The target is a YlxR domain-containing protein from the Terrabacteria group.

Target sequence: MARKKKIPVRTCLGCQEKQSKRELVRIVRTPESEIKLDPTGKANGRGTYVCPSEDCLEKALKKDKLKKALNTGVSEEEKEKIRTEWDQFQK

Starting nanobody, numbered sequentially like the target: QLQLVESGGGLVQAGGSLRLSCTASGSTRLMGWFRQGPGKEREFVAYIFIKGGYTYYADSVKGRFTISRDNAKNTLYLQMNSLKSEDTAVYYCAAIPAESPSLNLVWGKGTRVTVSS

Folding the sequences together gives this model.
Amino acid sequence: MARKKKIPVRTCLGCQEKQSKRELVRIVRTPESEIKLDPTGKANGRGTYVCPSEDCLEKALKKDKLKKALNTGVSEEEKEKIRTEWDQFQK
Amino acid sequence: QLQLVESGGGLVQAGGSLRLSCTASGSTRLMGWFRQGPGKEREFVAYIFIKGGYTYYADSVKGRFTISRDNAKNTLYLQMNSLKSEDTAVYYCAAIPAESPSLNLVWGKGTRVTVSS
């Protein structure tokens, strides 16, 4: 019988609700300052988490939310790249 | 349950090349490679989104390793070039199943790569 393990909880940047980390998609700023979707949660860098819904993604991309969470500027082009990656991951 | 079977590991001289393969028994939305070197924790190497083919690499392998997939064979590849002794590890295939509501990775058994001087 496998021993029960604690699952870390994180707050969704979009809706502000807490979820198991396993239920959230990570967005990461890499050490080279590249902004990427990181569904594995294993990439190096500063990260924030979003529920796997389009509604929460769009809330997370509003205004300065990503800038504050990742401590870096995030251009509209970078936001669109994240949207593309999101769509590619969801299917 | 999704199953992943790796192959292609072996002994190779530094500077050499090796290609790893991983066949999945079912549909996935992300596949990738991780590795665990002697006395180290398992670390990320690369992954690919099944739709669209978006790839991401760890800094330590950028420019030397190429992840790719053959959709018809449901098979993931890792082309490893310019191998270094630091690349010695057990390499694990991992995937996120297409139908899973969770982002948990499913793991293969691993294939050993040894890079000799």

Every structure and effect described here comes from a computer model of the interface, not from measurement.

The binder's Lys51, in CDR2, rests against target Gln88 and Lys91, while Ser102, in CDR3, grazes target Arg22 and Glu23. What consequence does K51P/S102R have for binding?

Predicted binding becomes weaker, so the starting design remains the running best. The variant has no reliable placement on the target. Proline may distort CDR2, or arginine may be repelled by target Arg22, but the two swaps cannot be judged separately.

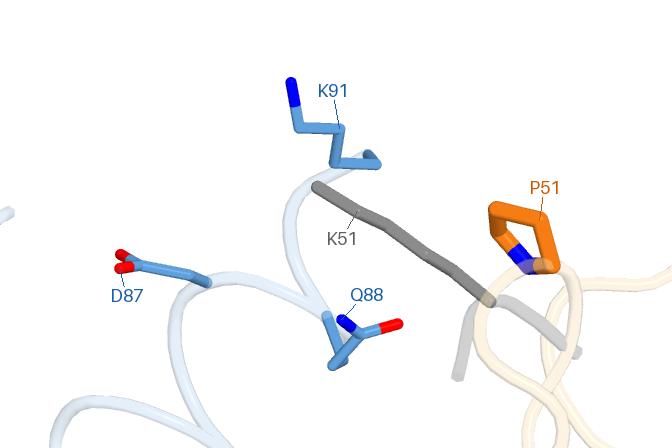
K51P near target Asp87, Gln88 and Lys91, with the old side chain gray, the new one orange and target residues blue. Only one of the repeated predictions is pictured each time, with dashes for its possible hydrogen bonds; only those that persist from model to model count as bonds in the text.

Binder Tyr47, where CDR2 begins, hydrogen-bonds to the backbone of target Leu37 and touches Thr40. Quick sanity check on Y47I: gain, loss, or wash?

A large predicted loss, and the swap is dropped. The model cannot settle on a bound arrangement. Isoleucine is hydrophobic, but it lacks the ring and hydroxyl that probably let tyrosine reach the target's strand.

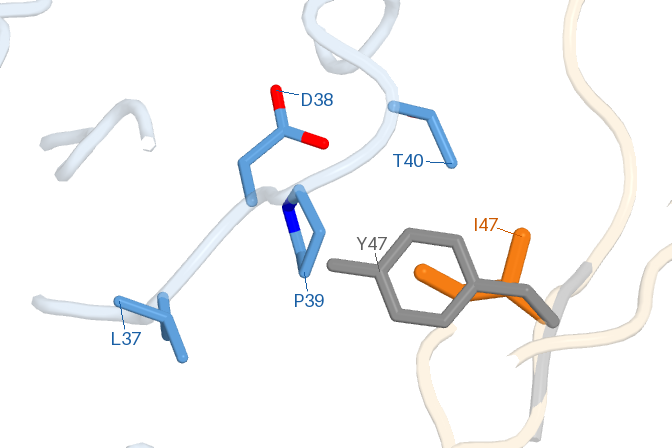
Y47I laid onto the earlier design's pose, beside target Leu37, Pro39 and Thr40.

Y47S puts a small polar residue in place of the same tyrosine, next to target Leu37 and Thr40. Does this variant bind less well than the running best?

Yes, far less well in the prediction, with no dependable pose, so Tyr47 stays. A hydroxyl alone seems insufficient. Taken with isoleucine, this suggests that the ring's length and flat surface matter.

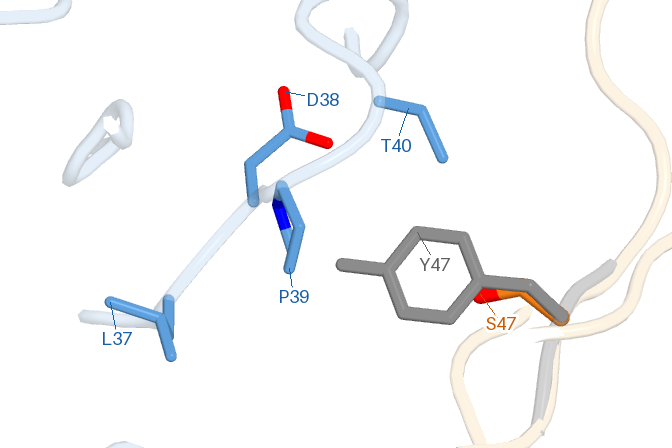
Y47S laid onto the earlier design's pose, beside target Leu37, Pro39 and Thr40.

In the binder's CDR2, Tyr54 lies against target Lys36 and Glu85 and hydrogen-bonds to the latter. How does Y54M compare with the running best?

It is predicted to outperform it by far and becomes the new running best. Met54 lies along the target helix at Lys81, Thr84, Glu85 and Gln88, with a backbone hydrogen bond to Gln88. Elsewhere, binder Arg29 gains a hydrogen bond to the backbone of target Phe89, and binder Phe34 and Phe44 reach target Thr40 and Ala43, respectively. A slimmer side chain probably lets the loop settle against the helix.

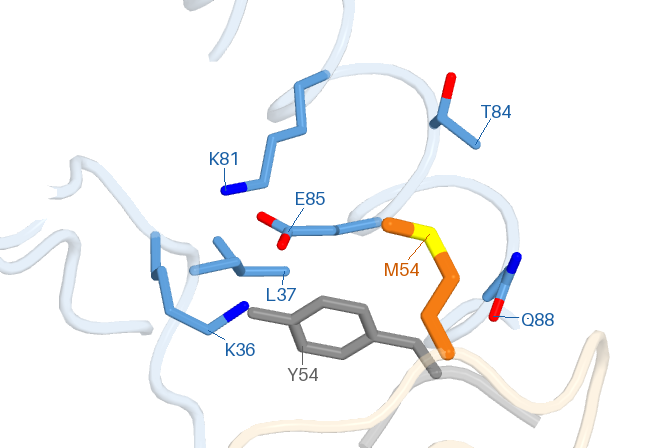
Y54M with target Lys36, Lys81, Thr84, Glu85 and Gln88.

Binder Ile96, at the base of CDR3, touches target Pro39 and Phe89. Is the I96S version a better binder than the running best?

No, it is predicted to be a much poorer binder and is set aside. No trustworthy complex emerges. Proline and phenylalanine offer nonpolar surfaces, which a small polar serine probably cannot cover as isoleucine does.

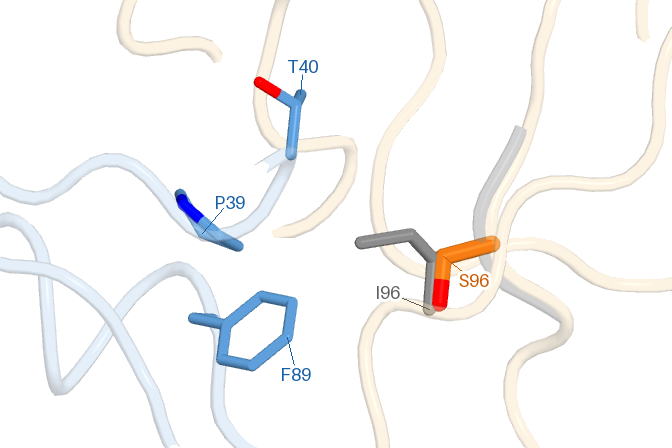
I96S superimposed on the earlier pose, with target Pro39, Thr40 and Phe89.

Arg29, in the binder's CDR1, leans on target Phe89 and Lys91 and hydrogen-bonds to the Phe89 backbone. What does R29W do to binding?

Modelled binding becomes much weaker, so Arg29 is kept. The variant's position on the target is uncertain. A rigid indole may fit poorly where arginine's flexible chain and polar tip follow the end of the target.

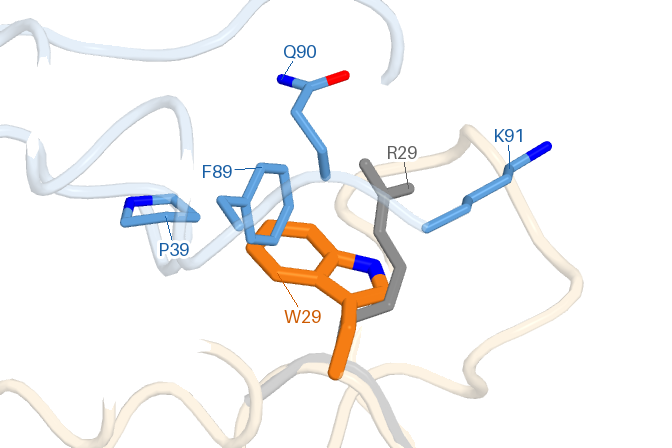
R29W superimposed on the earlier pose, with target Pro39, Phe89, Gln90 and Lys91.

Binder Phe49, in CDR2, sits among target Leu37, Pro39, Glu85, Gln88 and Phe89. Is F49K a gain, a loss, or a wash?

A large computed loss, without a credible pose, and Phe49 stays. Although lysine could in principle pair with target Glu85, the patch is largely hydrophobic. Removing the ring and burying a charge there is likely costly.

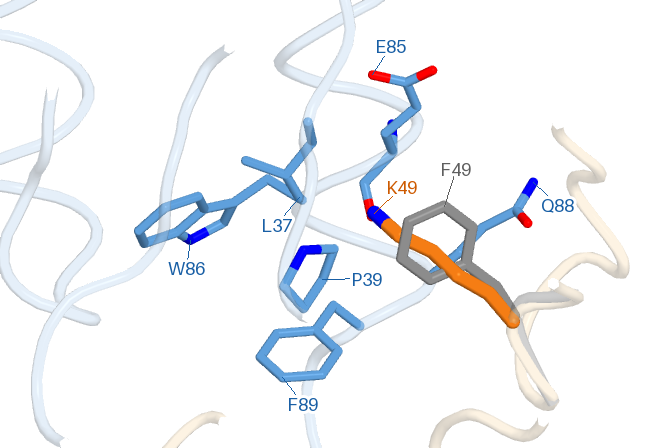
F49K laid onto the earlier pose, among target Leu37, Pro39, Glu85, Gln88 and Phe89.

R29D/K51Q changes binder Arg29, which meets target Phe89 and Lys91, and binder Lys51, which meets target Gln88. Does this design bind less well than the running best?

Yes, it is expected to bind far less well and is discarded. The model cannot place it with any certainty. Removing two positive charges and adding a negative one may be unfavorable near the target's acidic helix and C-terminus, though neither swap can be blamed individually.

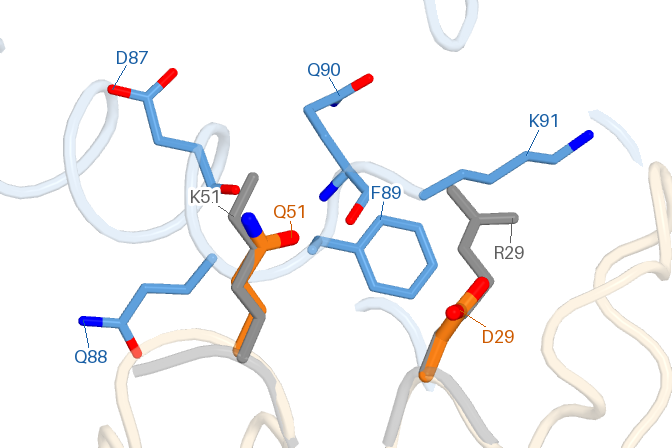
R29D/K51Q laid onto the earlier pose, with target Asp87 through Lys91.

K51G by itself removes the binder side chain that rests on target Gln88. How does it measure up to the running best?

It is predicted to underperform by a wide margin, so lysine remains. Gly51 only brushes target Gln88 and Lys91. Binder Arg29 also loses its hydrogen bond to target Phe89, and binder Phe44 leaves target Ala43. Lysine's length or charge may help seat this edge, and glycine may also loosen the loop.

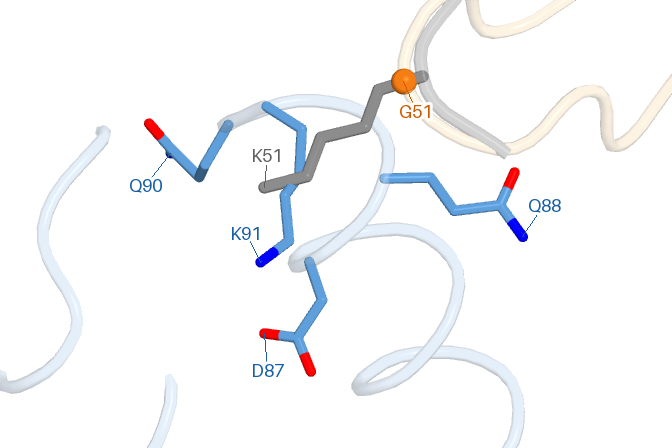
K51G near target Asp87, Gln88, Gln90 and Lys91.

Binder Ser102 makes only glancing contact with target Arg22. Would you expect the S102P version to be a better binder than the running best?

Yes, it is much better in the prediction and takes over as the running best. Pro102 nestles against target Glu23, Leu24, Val25, Pro52 and Phe89. Binder Tyr56 gains a hydrogen bond to target Glu85 and binder Pro101 reaches target Glu23, while a few contacts disappear, including binder Arg29's hydrogen bond. Proline probably fills a mostly nonpolar hollow and stiffens CDR3.

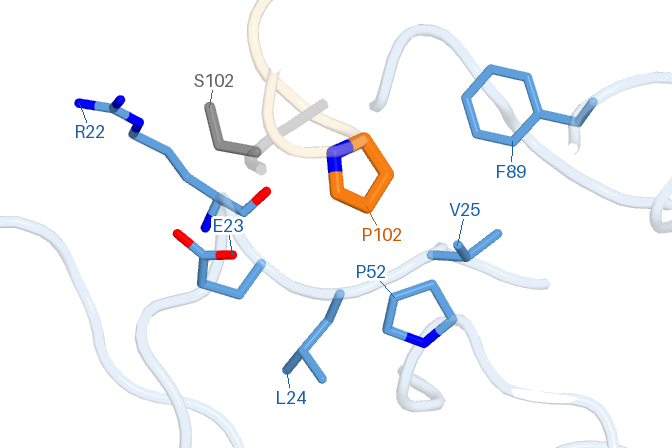
S102P with the old binder laid onto the new pose, among target Arg22 through Val25, Pro52 and Phe89.

Next door in the binder, Pro101 touches target Arg22 and Glu23. What consequence does P101R have for binding?

Essentially none is predicted, and Pro101 is retained. Arg101 touches the same pair and forms a salt bridge with target Glu23, but brings its charge close to Arg22. Binder Leu103 also loses contact with target Leu24 and Tyr49. The benefits and costs plausibly cancel.

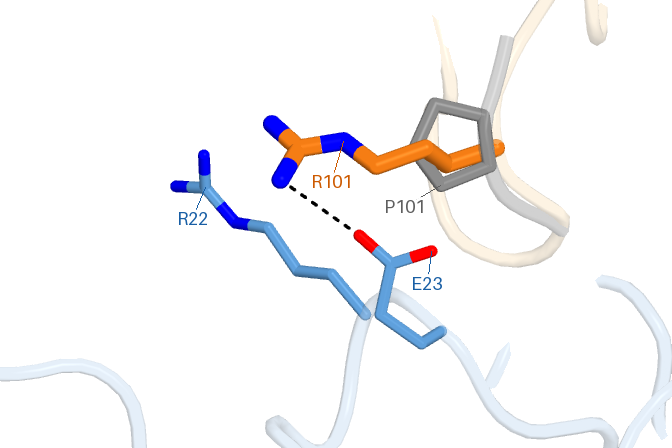
P101R beside target Arg22 and Glu23.

Binder Met54 touches target Glu85 and Gln88, with a backbone hydrogen bond to Gln88. Binder Tyr56 lies against target Lys36 and Glu85 and hydrogen-bonds to Glu85. Quick check on M54N/Y56D: gain, loss, or wash?

A predicted gain, and both swaps join the running best. Asn54 keeps the backbone bond and adds hydrogen bonds to target Glu85 and Gln88, while Asp56 forms a salt bridge with target Lys36. Binder Leu30 picks up target Thr40 and Phe89 as binder Tyr47 leaves Thr40. Short polar groups seem to suit this charged, polar surface, but each swap's share is unknown.

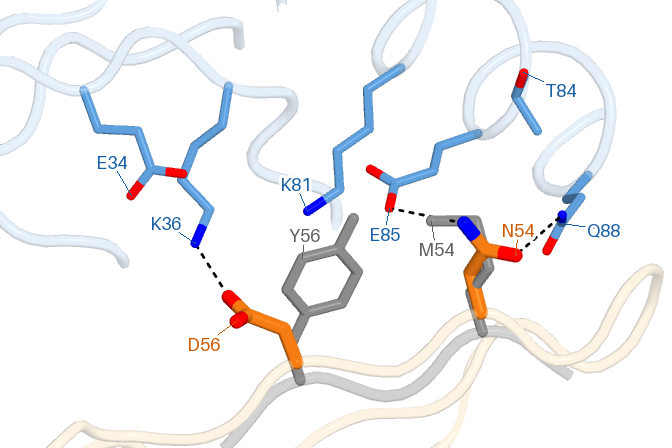
M54N/Y56D with target Glu34, Lys36, Glu85 and Gln88.

Gly52, in the binder's CDR2 turn, scarcely reaches target Gln88. Does the G52N variant bind less well than the running best?

Yes, its predicted binding is weaker, and glycine stays. Asn52 hydrogen-bonds to target Gln88, and binder Lys51 gains a salt bridge with target Asp87. However, binder Gly53 and Asn54 both lose their backbone hydrogen bonds to Gln88. Glycine probably permits a turn shape worth more than the added contacts.

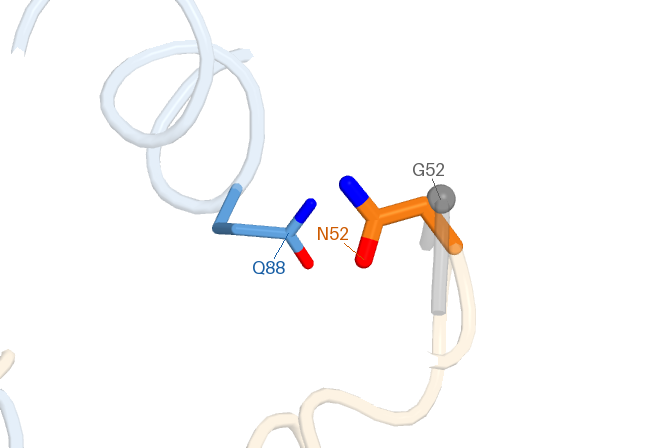
G52N beside target Gln88.

Ala98, in the binder's CDR3, just skims target Lys91. How does A98L fare against the running best?

It probably matches it in the model and is not carried forward. Leu98 does rest against Lys91, but that is the target's last residue, likely mobile and exposed, so covering it may offer little.

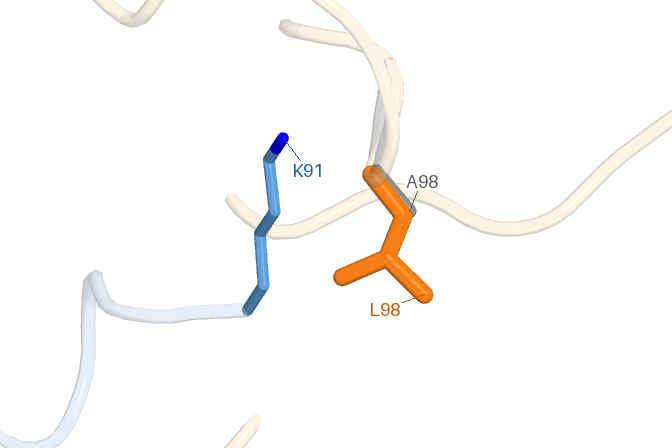
A98L beside target Lys91.

Binder Leu105, late in CDR3, contacts target Thr40 and Lys42. Is the L105A version a better binder than the running best?

No, it is computed to be poorer, so leucine is kept. Ala105 still touches Thr40 but no longer reaches Lys42. Among other shifts, binder Tyr47 gains hydrogen bonds to target Leu37 and Glu85, while binder Asn54 loses its bond to Glu85. Alanine is probably too short to span this target loop.

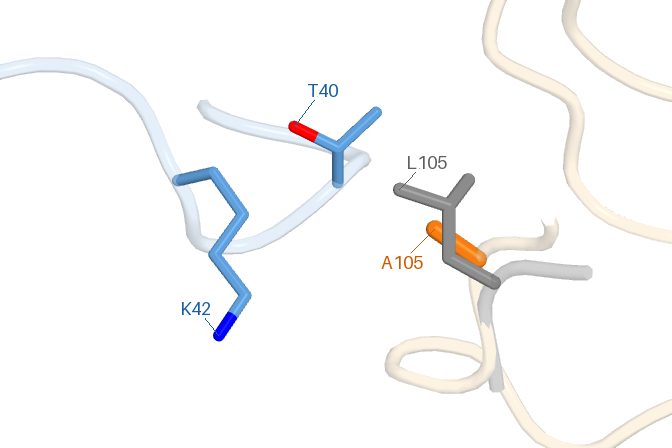
L105A with target Thr40 and Lys42.

Glu99, in the binder's CDR3, has only marginal contact with target Lys91. What happens to binding with E99A?

Predicted binding is about unchanged, and the running best stands. Ala99 is similarly peripheral. Despite their opposite charges, the glutamate and the target lysine show no salt bridge, so there is probably little to lose.

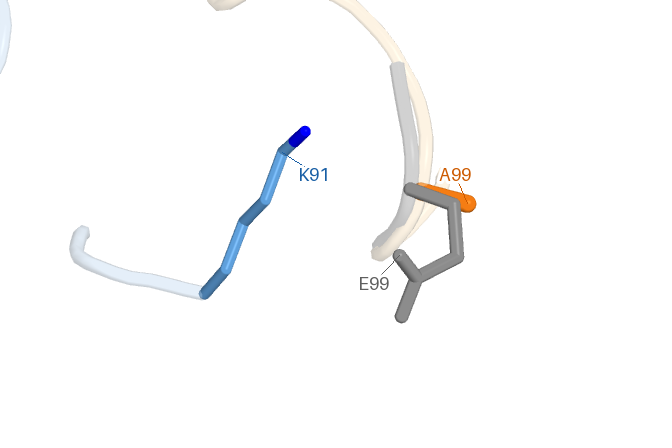
E99A beside target Lys91.

L105I changes the branching of the binder leucine that lies against target Thr40 and Lys42. Gain, loss, or wash?

A predicted wash, so Leu105 stays. Ile105 keeps both contacts, although binder Leu30 slips off target Thr40. Together with the alanine result, this suggests that nonpolar bulk matters more here than exact shape.

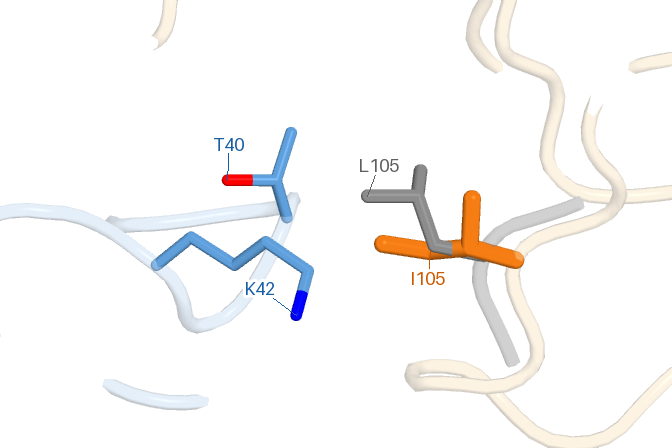
L105I with target Thr40 and Lys42.

The best design overall carries Y54N/Y56D/S102P relative to the start. It is predicted to bind far better than the starting nanobody, and its interface is modelled with confidence.

Its sequence is: QLQLVESGGGLVQAGGSLRLSCTASGSTRLMGWFRQGPGKEREFVAYIFIKGGNTDYADSVKGRFTISRDNAKNTLYLQMNSLKSEDTAVYYCAAIPAESPPLNLVWGKGTRVTVSS

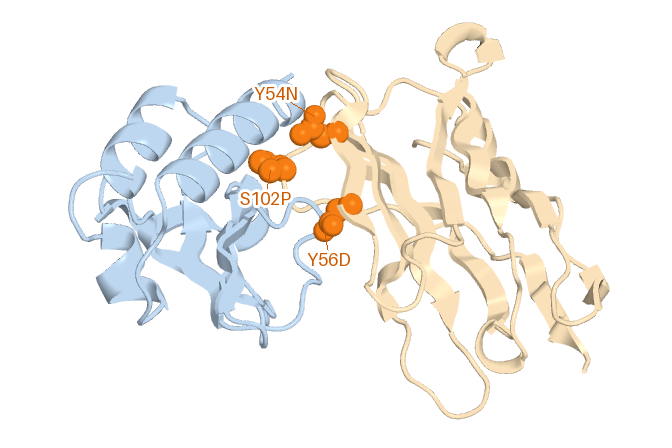
The whole final complex, with the target pale blue, the binder pale orange and the side chains that differ from the start as orange spheres.

The predictions favor a binder with a nonpolar center: aromatic Phe49 against target Leu37, Pro39 and Phe89, supported by the binder's Tyr47 and Ile96. In CDR3 they favor Pro102 against target Leu24, Val25, Pro52 and Phe89, beside binder Leu103 and its backbone hydrogen bond to target Arg22. Either leucine or isoleucine at binder position 105 covers target Thr40 and Lys42.

Around that center, the predictions favor matched polar groups. Binder Asn54 and Asp56, assessed only as a pair, engage target Glu85, Gln88 and Lys36. Binder Gly52 appears to keep the turn's backbone bonded to target Gln88, and the binder's long, positive Arg29 and Lys51 suit the target's C-terminal end.

They disfavor polar or charged replacements in the center, loss of the ring at binder position 47, tryptophan at 29, glycine at 51, asparagine at 52 and alanine at 105. The swaps tried at binder positions 98, 99 and 101 make little predicted difference, even when they add a contact or a salt bridge.